Client: The target is a DUF4406 domain-containing protein.

Target sequence: MDIKKIYISGKITGLPVREAIAKFRSAAEKIRRFGFEPVSPFDNGLPLEADWAEHIGKDISLLLRCDAIYLLDDYEKSEGARIELCIALHRRMPVFMNVRPKLGFFSVQTFEDYDKEKV

Starting minibinder sequence: MNLEEFLIRLIKHILENDDDAFPFIIYSPSGKPYVIVFFPNDGKITFEVYDYDGKKIVMVISSDDVEEFRRLLRRLLR

Computed backbone of the complex, before any changes:
């Protein structure tokens, strides 16, 4: 399997815009250093004020054209990033992270642990 | 770039730059997931493999031999 394009996933909503842009730019620079093409939701072609449904739909389209996903450390606090991770895991895309995964990572991301807690 | 070649470049990069851990999830051709973490440790790379649901560490190897990691990755990706 060849890897060329890597989608960057992390929290945007609720952060100062300049902080969010800098965070994704830093991740993009790291991805470029490894010889890959970074794909950022900030480059999805939509104005920042577009509604969330338009953003997530376009971002999923970008993700599905990538070969791997890169998770930022705040992904758990972002509904969009958690949705994107679920899609990537379903499609068996390689997942790269900038933090160590918690034990039980697959169960939490597939909602198995959530369902068990509700029983 | 194929996944094995990428992972070897990553290992070399961590050794040269003393970078933070670079965890990743990859899948064998049979669909078996591997949760893997590389991180620098005393001039070596520590390679931790978690079980395929990510609940416990099932393998820990520390080495500065890139070819040892290449052979291991080939076994995991078979």
């Amino acid at each position: 399997m060849d890897i060329k394009k890597i989608y960057i996933s992390g929290k945007i909503t609720g952060l100062p815009v300049r902080e969010a842009i800098a965070k994704f730019r830093s991740a993009a620079e790291k991805i470029r250093r490894f010889g890959f093409e970074p794909v950022s939701p900030f480059d999805n072609g939509l104005p920042l004020e577009a509604d969330w449904a338009e953003h997530i739909g376009k971002d999923i389209s970008l993700l599905l054209r990538c070969d791997a996903i890169y998770l930022l450390d705040d992904y758990e606090k972002s509904e969009g990033a958690r949705i994107e991770l679920c899609i990537a895991l379903h499609r068996r895309m390689p997942v790269f992270m900038n933090v160590r995964p918690k034990l039980g990572f697959f169960s939490v991301q597939t909602f198995e642990d959530y369902d068990k807690e509700k029983v | 770039m194929n996944l094995e070649e990428f992972l070897i470049r990553l290992i070399k990069h961590i050794l040269e730059n003393d970078d933070d851990a670079f965890p990743f999830i990859i899948y064998s051709p049979s669909g078996k997931p591997y949760v893997i973490v590389f991180f620098p440790n005393d001039g070596k790379i520590t390679f931790e493999v978690y079980d395929y649901d990510g609940k416990k560490i099932v393998m820990v190897i520390s080495s500065d031999d890139v070819e040892e990691f290449r052979r291991l990755l080939r076994r995991l990706l078979r």

Consultant: All structures and binding effects discussed here are predictions, and none has been measured.

Client: What does Phe39→Gln do? Phe39, on the binder's second strand, rests against target Arg100.

Consultant: Predicted binding is about the same, so the starting design remains the current lead. Gln39 hydrogen-bonds to Arg100, which may make up for the lost ring contact.

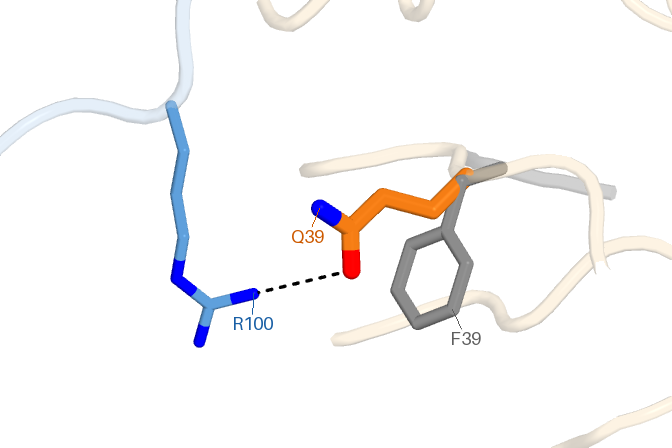
Phe39→Gln beside target Arg100, with the old side chain gray, the new one orange and target residues blue. Only one of the repeated predictions is pictured each time, with dashes for its possible hydrogen bonds; the text follows the consensus of the predictions, so the two can differ.

Client: And Phe22→Met/Phe24→Tyr, on the first strand? Phe22 touches target Lys30, Phe34, Tyr70 and Phe96, while Phe24 meets Phe96.

Consultant: This is a comparable predicted binder, and it is not kept. Met22 retains target Phe34 and Tyr70, while Tyr24 lies along target Met97 to Pro101 and takes over a backbone hydrogen bond from binder Pro23. Gains and losses seem to cancel.

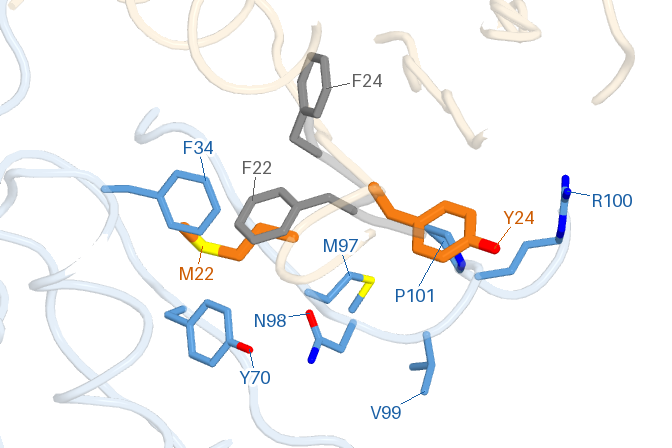
Phe22→Met/Phe24→Tyr with target Phe34, Tyr70 and Met97 to Pro101.

Client: What about Asn2→Asp/Phe22→Val/Phe24→Leu/Ile25→Lys? Besides those two rings, it replaces Asn2, which hydrogen-bonds to target Asp2, and Ile25, which pairs backbones with target Val95 and touches Phe106.

Consultant: Predicted binding is much weaker, and no reliable pose emerges. Shrinking both rings and putting a charge among nonpolar groups plausibly undermines the first strand, though no single mutation can be blamed.

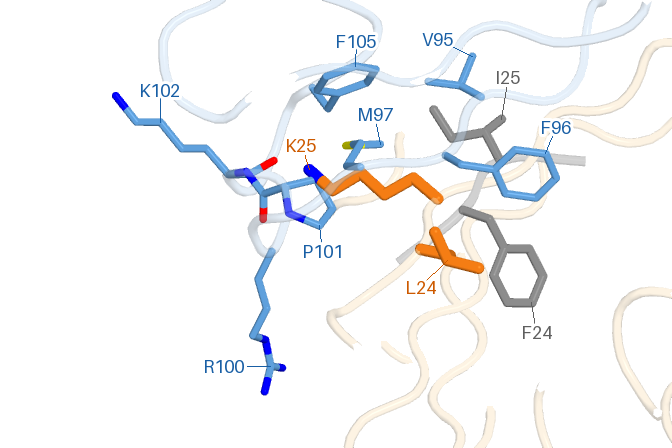
Phe24→Leu/Ile25→Lys laid onto the earlier pose, near target Val95, Phe96 and Met97.

Client: How does Glu48→Asp/Tyr50→Asp fare? On the third strand, Glu48 forms a salt bridge with target Arg100, and Tyr50 hydrogen-bonds to that arginine and touches target Leu103.

Consultant: It is expected to hurt, so the current lead stands. The pose is uncertain, but the short aspartates may not reach Arg100, and neither supplies a ring for Leu103.

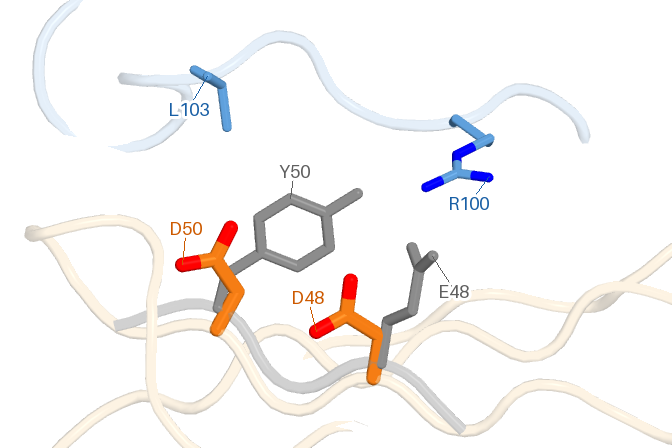
Glu48→Asp/Tyr50→Asp laid onto the earlier pose, with target Arg100 and Leu103.

Client: What happens with Pro23→Leu/Val60→Arg? First-strand Pro23 pairs backbones with target Met97 and also touches Val99, Arg100 and Pro101. Val60, in a loop, has no consistent target contact.

Consultant: Predicted binding is stronger, and this becomes the current lead. Leu23 keeps the Met97 bond, and the pose shifts so that binder Ala21 hydrogen-bonds through its backbone to target Asn98 and Val99. Extended strand pairing may explain the gain, although the two mutations are not separated.

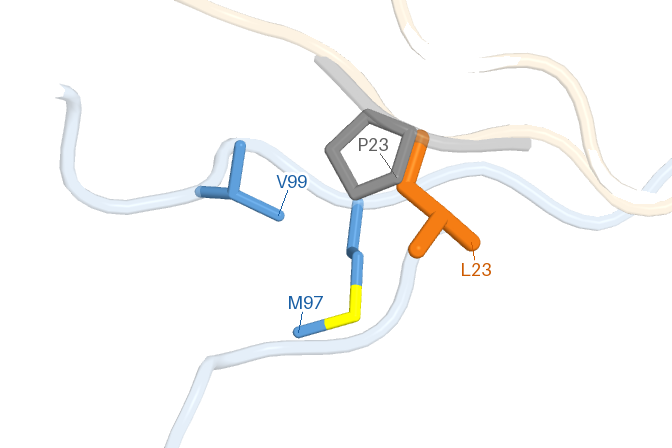
Pro23→Leu with target Met97 and Val99, the old binder laid onto the new pose.

Client: And Tyr27→Trp? Further along the first strand, Tyr27 leans on target Arg92.

Consultant: It gives a better predicted binder and is carried forward. Trp27 contacts target Leu89 and Met93 as well as Arg92, and binder Ile25 gains target Phe111. The larger indole ring probably covers more of this partly nonpolar patch.

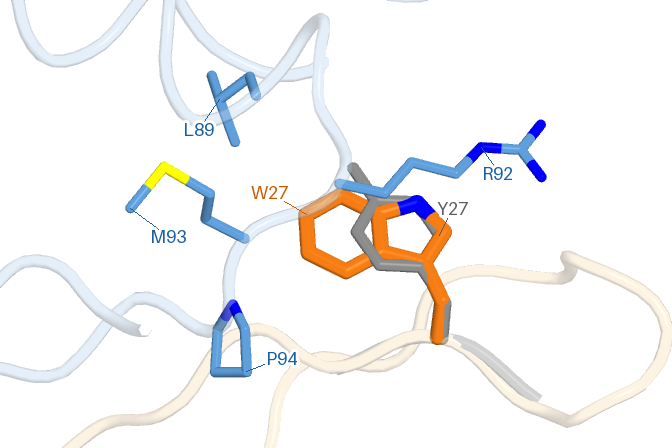
Tyr27→Trp with target Leu89, Arg92 and Met93, the old binder laid onto the new pose.

Client: What about Met1→Asn/Phe6→Leu? Binder Met1 pairs backbones with target Ile3 and touches Phe36. Phe6, in the binder's first helix, sits against target Ile3, Phe36 and Phe96.

Consultant: Predicted binding hardly changes, and neither is kept. Asn1 makes little contact, but binder Asn2 engages target Asp2 and Ile3, and Leu6 meets target Phe34, Phe36 and Phe96, which may compensate.

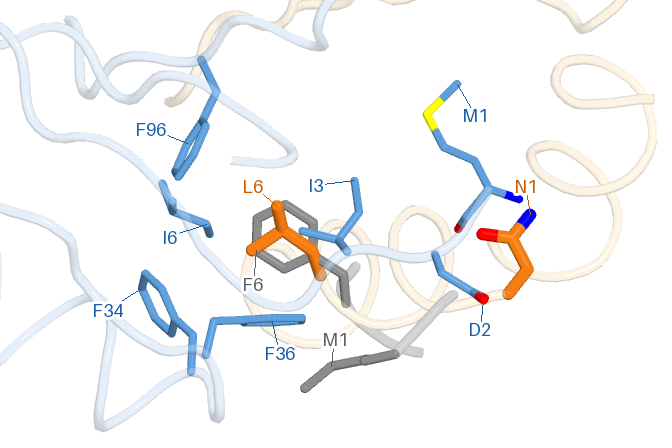
Met1→Asn/Phe6→Leu with target Met1, Ile3, Phe34, Phe36 and Phe96.

Client: Take Arg9→Pro/Ala21→Arg/Phe22→Tyr/Leu23→Ala. Helical Arg9 hydrogen-bonds to the backbone of target Phe34. The other three run along target Met97 to Val99, with Leu23 also touching target Phe106.

Consultant: That variant is a poorer predicted binder. Tyr22 gains a hydrogen bond to target Lys30, but the pose shifts and Ala23 loses Phe106. Proline, lacking a backbone NH, may also disturb the helix, though its share is unknown.

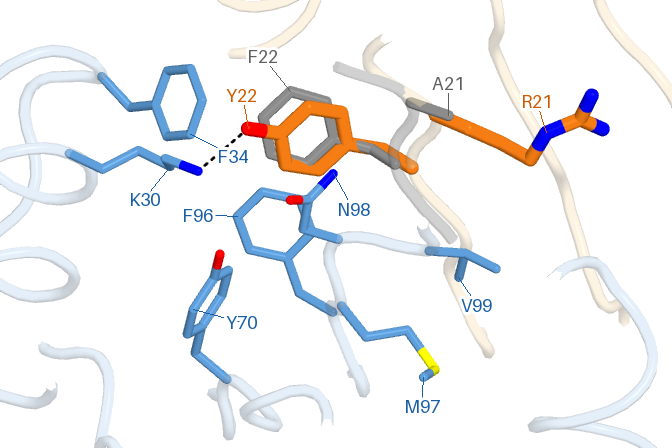
Ala21→Arg/Phe22→Tyr with target Lys30, Phe34, Phe96, Asn98 and Val99.

Client: What does Arg9→Gln do alone? Arg9 lies against target Phe34 as well as bonding to its backbone.

Consultant: It is expected to be neutral, so arginine stays. Gln9 keeps the hydrogen bond without the packing, suggesting that a positive charge is dispensable here.

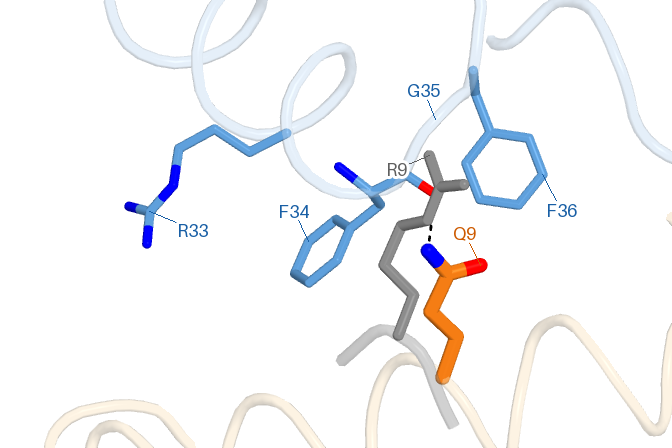
Arg9→Gln beside target Arg33 to Phe36.

Client: And Asp20→Pro/Ala21→Pro, in the loop before the first strand? Asp20 only grazes target Asn98, while Ala21 bonds to target Asn98 and Val99 and touches Pro101.

Consultant: Predicted binding is weaker, and the pair is dropped. Pro21 holds Val99 but loses the Asn98 bond and the Pro101 contact, while Pro20 adds nothing. Consecutive prolines may constrain the loop too much.

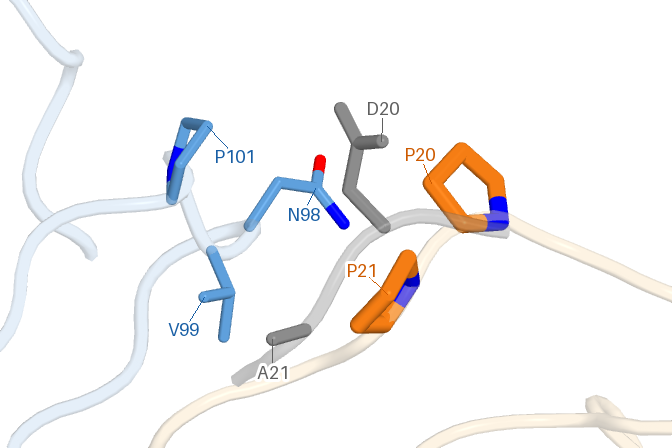
Asp20→Pro/Ala21→Pro with target Asn98, Val99 and Pro101.

Client: How about Phe24→Gln/Asp53→Arg? Phe24 rests on target Phe96, and loop residue Asp53 just brushes target Glu112.

Consultant: This is a far poorer predicted binder, despite a salt bridge from Arg53 to target Asp115. The pose shifts, and binder Ala21 loses its bond to target Asn98. Gln24 still touches Phe96, but a polar amide is probably a poor substitute for an aromatic ring there.

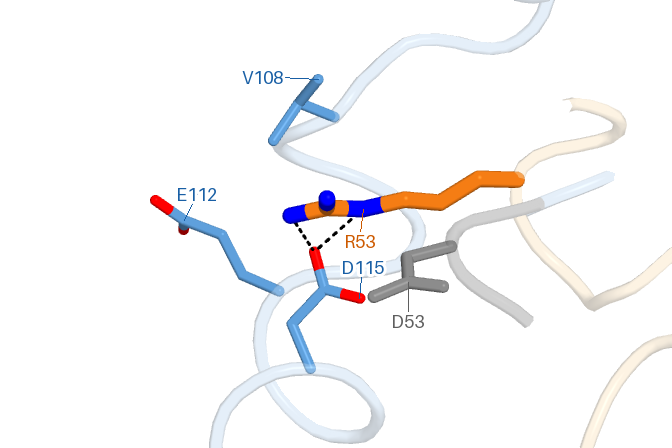
Asp53→Arg with target Val108, Glu112 and Asp115.

Client: What comes of Leu10→Ile/Ala21→Pro? Helical Leu10 touches target Phe34, and Ala21 has its backbone bonds to target Asn98 and Val99.

Consultant: Together they are expected to help, and both enter the current lead. Ile10 still meets Phe34, and Pro21 keeps both bonds, so the contacts do not explain the gain. A lone proline might steady the loop, or isoleucine might fit more snugly.

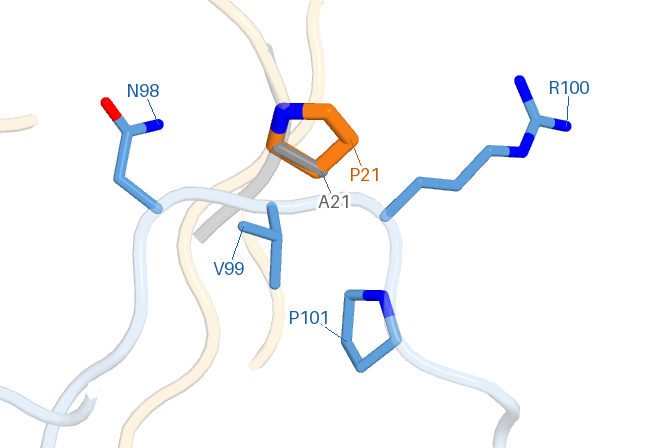
Ala21→Pro beside target Asn98 to Pro101.

Client: Consider Phe6→Met/Arg9→Gln/His13→Thr/Asp20→Pro. Phe6 now touches target Ile3, Ile6, Phe36 and Phe96. Arg9 and His13 meet target Phe34 from the helix, and Asp20 has a backbone bond to target Asn98.

Consultant: Predicted binding becomes far weaker. In a shifted pose, Met6 loses Ile6, Gln9 scarcely reaches Phe34, and binder positions 20 and 21 both lose their Asn98 bonds. Pro20 is a suspect, since it appears in another weakened variant, but it is not isolated.

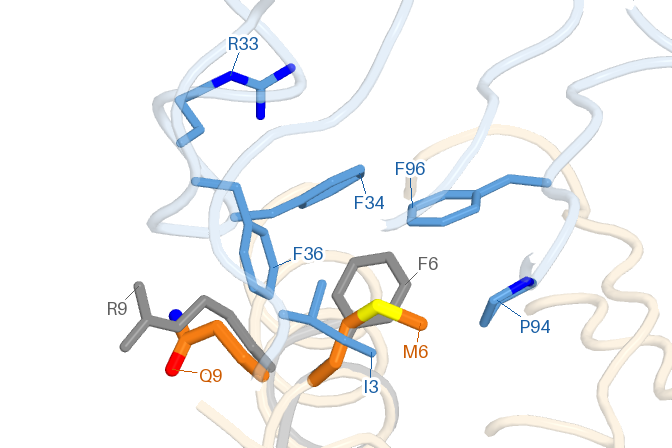
Phe6→Met/Arg9→Gln with target Ile3, Phe34, Phe36 and Phe96, the old binder laid onto the new pose.

Client: And Ile14→Met/Phe22→Leu/Val37→Ile/Tyr52→Arg? Phe22 touches target Phe34, Phe96 and Asn98. Helical Ile14 and second-strand Val37 have no lasting target contact, and loop residue Tyr52 grazes target Leu89.

Consultant: The result is a better predicted binder, so all four are carried forward. Leu22 retains Phe34 and Asn98, Ile37 brushes target Val99, and binder Arg9 gains target Phe36, while binder Pro21 loses its Asn98 bond. These contacts offer no clear explanation. Met14 and Arg52, still off the interface, could act through the binder's own fold.

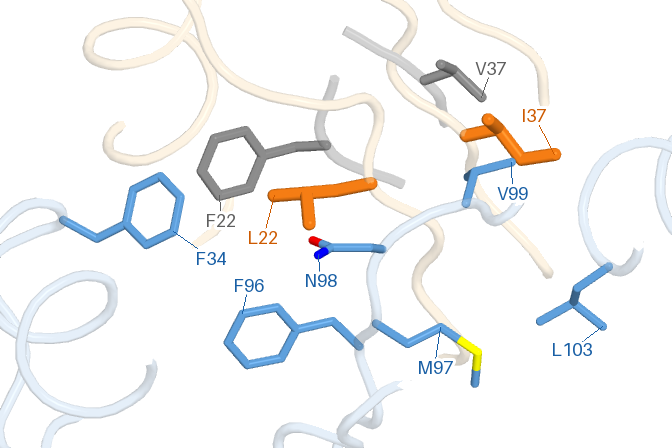
Phe22→Leu/Val37→Ile with target Phe34, Phe96, Asn98 and Val99.

Client: What about Arg9→Val/Asp20→Tyr/Leu22→Phe/Lys55→Glu? Arg9 now touches target Phe34 and Phe36 and bonds to the Gly35 backbone. Asp20 skims target Lys30 and Asn98, Leu22 meets target Phe34 and Asn98, and loop residue Lys55 has no regular partner on the target.

Consultant: Predicted binding stays level, and the current lead is unchanged. Tyr20 reaches target Arg100 and Pro101, and Phe22 regains target Phe96, but Val9 keeps only Phe34, perhaps offsetting those additions.

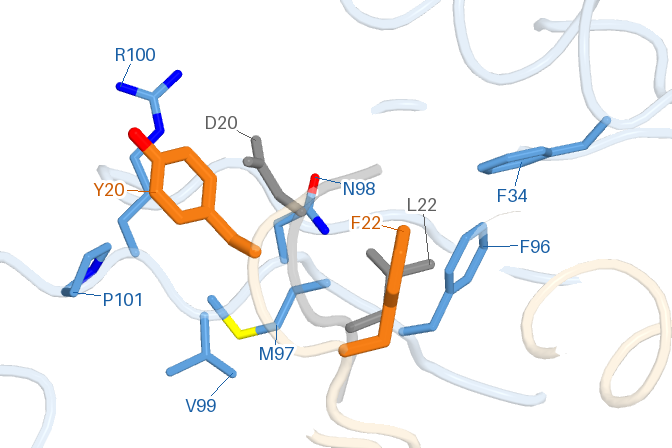
Asp20→Tyr/Leu22→Phe with target Phe34 and Phe96 to Pro101.

Client: How does Leu23→Met/Phe24→Pro/Trp27→Ile/Ile37→Val do? On the target, Leu23 touches Met97 and Ser107, Phe24 meets Phe96, Trp27 covers Leu89, Arg92 and Met93, and Ile37 brushes Val99.

Consultant: It is expected to hurt badly. The pose moves, and Ile27 loses Arg92 and Met93. New salt bridges from binder Asp20 to target Lys30 and Arg33 do not rescue it. Proline probably distorts the pairing strand, and losing two large rings may add to the damage.

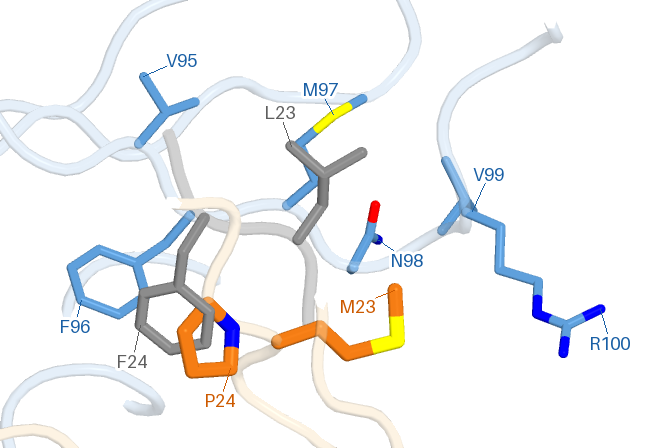
Leu23→Met/Phe24→Pro with target Val95 to Arg100, the old binder laid onto the new pose.

Client: And Arg9→Gln/His13→Ala? Both helix residues touch target Phe34, with Arg9 also reaching target Gly35 and Phe36.

Consultant: This is an equally good predicted binder, or nearly so, and is not adopted. Gln9 bonds to the Phe34 backbone, Ala13 still touches that residue, and binder Asp19 gains a salt bridge to target Arg33. The histidine ring appears unnecessary.

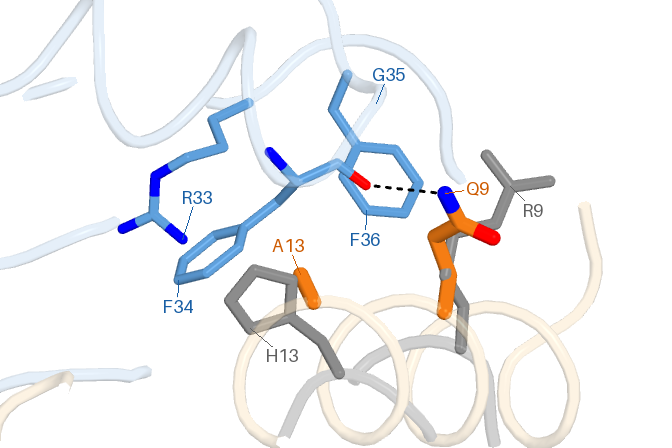
Arg9→Gln/His13→Ala beside target Arg33 to Phe36.

Client: What does Arg9→Lys/Phe24→Val do? Arg9 spans target Phe34 to Phe36, and Phe24 sits against target Phe96.

Consultant: Much weaker binding is predicted. Val24 still touches Phe96, but Lys9 only skims its partners, and binder Leu22 loses target Phe34. Since position 9 tolerates glutamine, losing the ring at 24 is the likelier cause, though lysine may contribute.

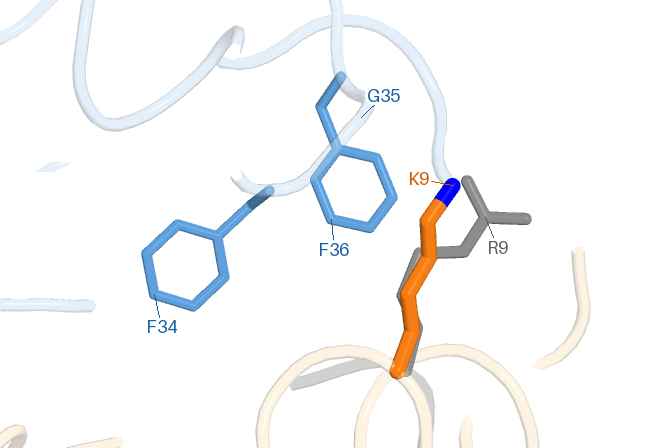
Arg9→Lys with target Phe34, Gly35 and Phe36.

Client: What about His13→Asn, where the histidine rests on target Phe34?

Consultant: No real change in binding is predicted, so histidine stays. Asn13 keeps Phe34 and adds hydrogen bonds to target Arg33. Such bonds may gain little because they replace bonds to water.

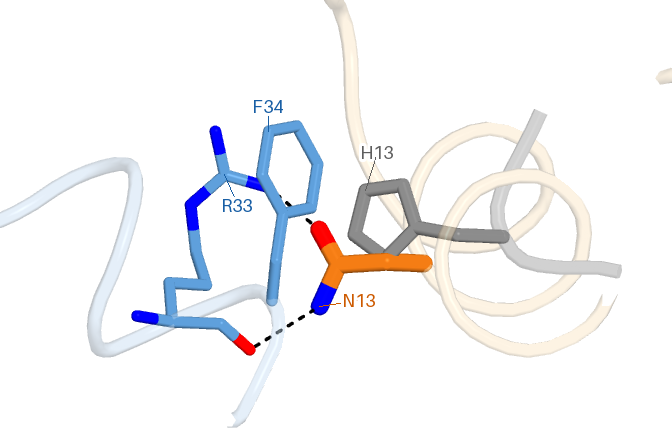
His13→Asn with target Arg33 and Phe34.

Client: Which design comes out best overall?

Consultant: The current lead, carrying Leu10→Ile/Ile14→Met/Ala21→Pro/Phe22→Leu/Pro23→Leu/Tyr27→Trp/Val37→Ile/Tyr52→Arg/Val60→Arg. It is a far better predicted binder than the start, with a confidently modelled interface.

Its sequence: MNLEEFLIRIIKHMLENDDDPLLFIIWSPSGKPYVIIFFPNDGKITFEVYDRDGKKIVMRISSDDVEEFRRLLRRLLR

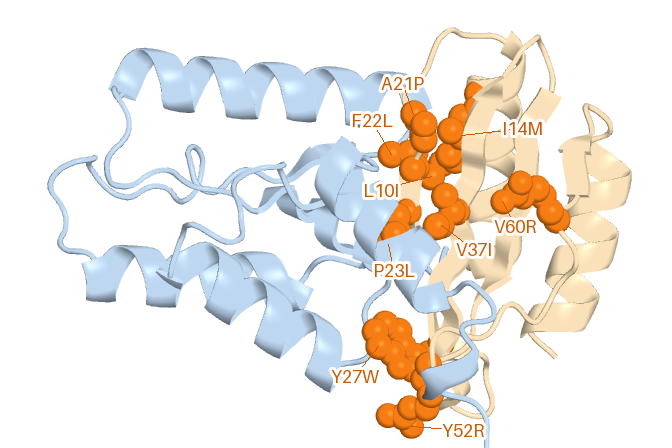
The whole final complex, with the target pale blue, the binder pale orange and side chains that differ from the start as orange spheres.

Client: So what does this target want from a binder?

Consultant: The predictions favor backbone pairing supported by nonpolar side chains. Binder positions 21, 23 and 25 hydrogen-bond to target Val99, Met97 and Val95, and the best design has proline, leucine and isoleucine there. Tryptophan at 27, against target Leu89, Arg92 and Met93, is the only gain traced to a single mutation. Position 24, beside target Phe96, appears to need an aromatic ring: tyrosine is tolerated, whereas every nonaromatic replacement comes with much weaker predicted binding, always alongside other mutations.

Around target Phe34 and Phe36, the predictions favor hydrophobic residues at binder positions 6, 10 and 22. Positions 9 and 13 are more permissive, and extra polar contacts at the edge bring no evident benefit. On the evidence of combined mutations, the things to avoid are proline at 9, 20 or 24, lysine at 25, a smaller side chain at 27, and paired aspartates at 48 and 50.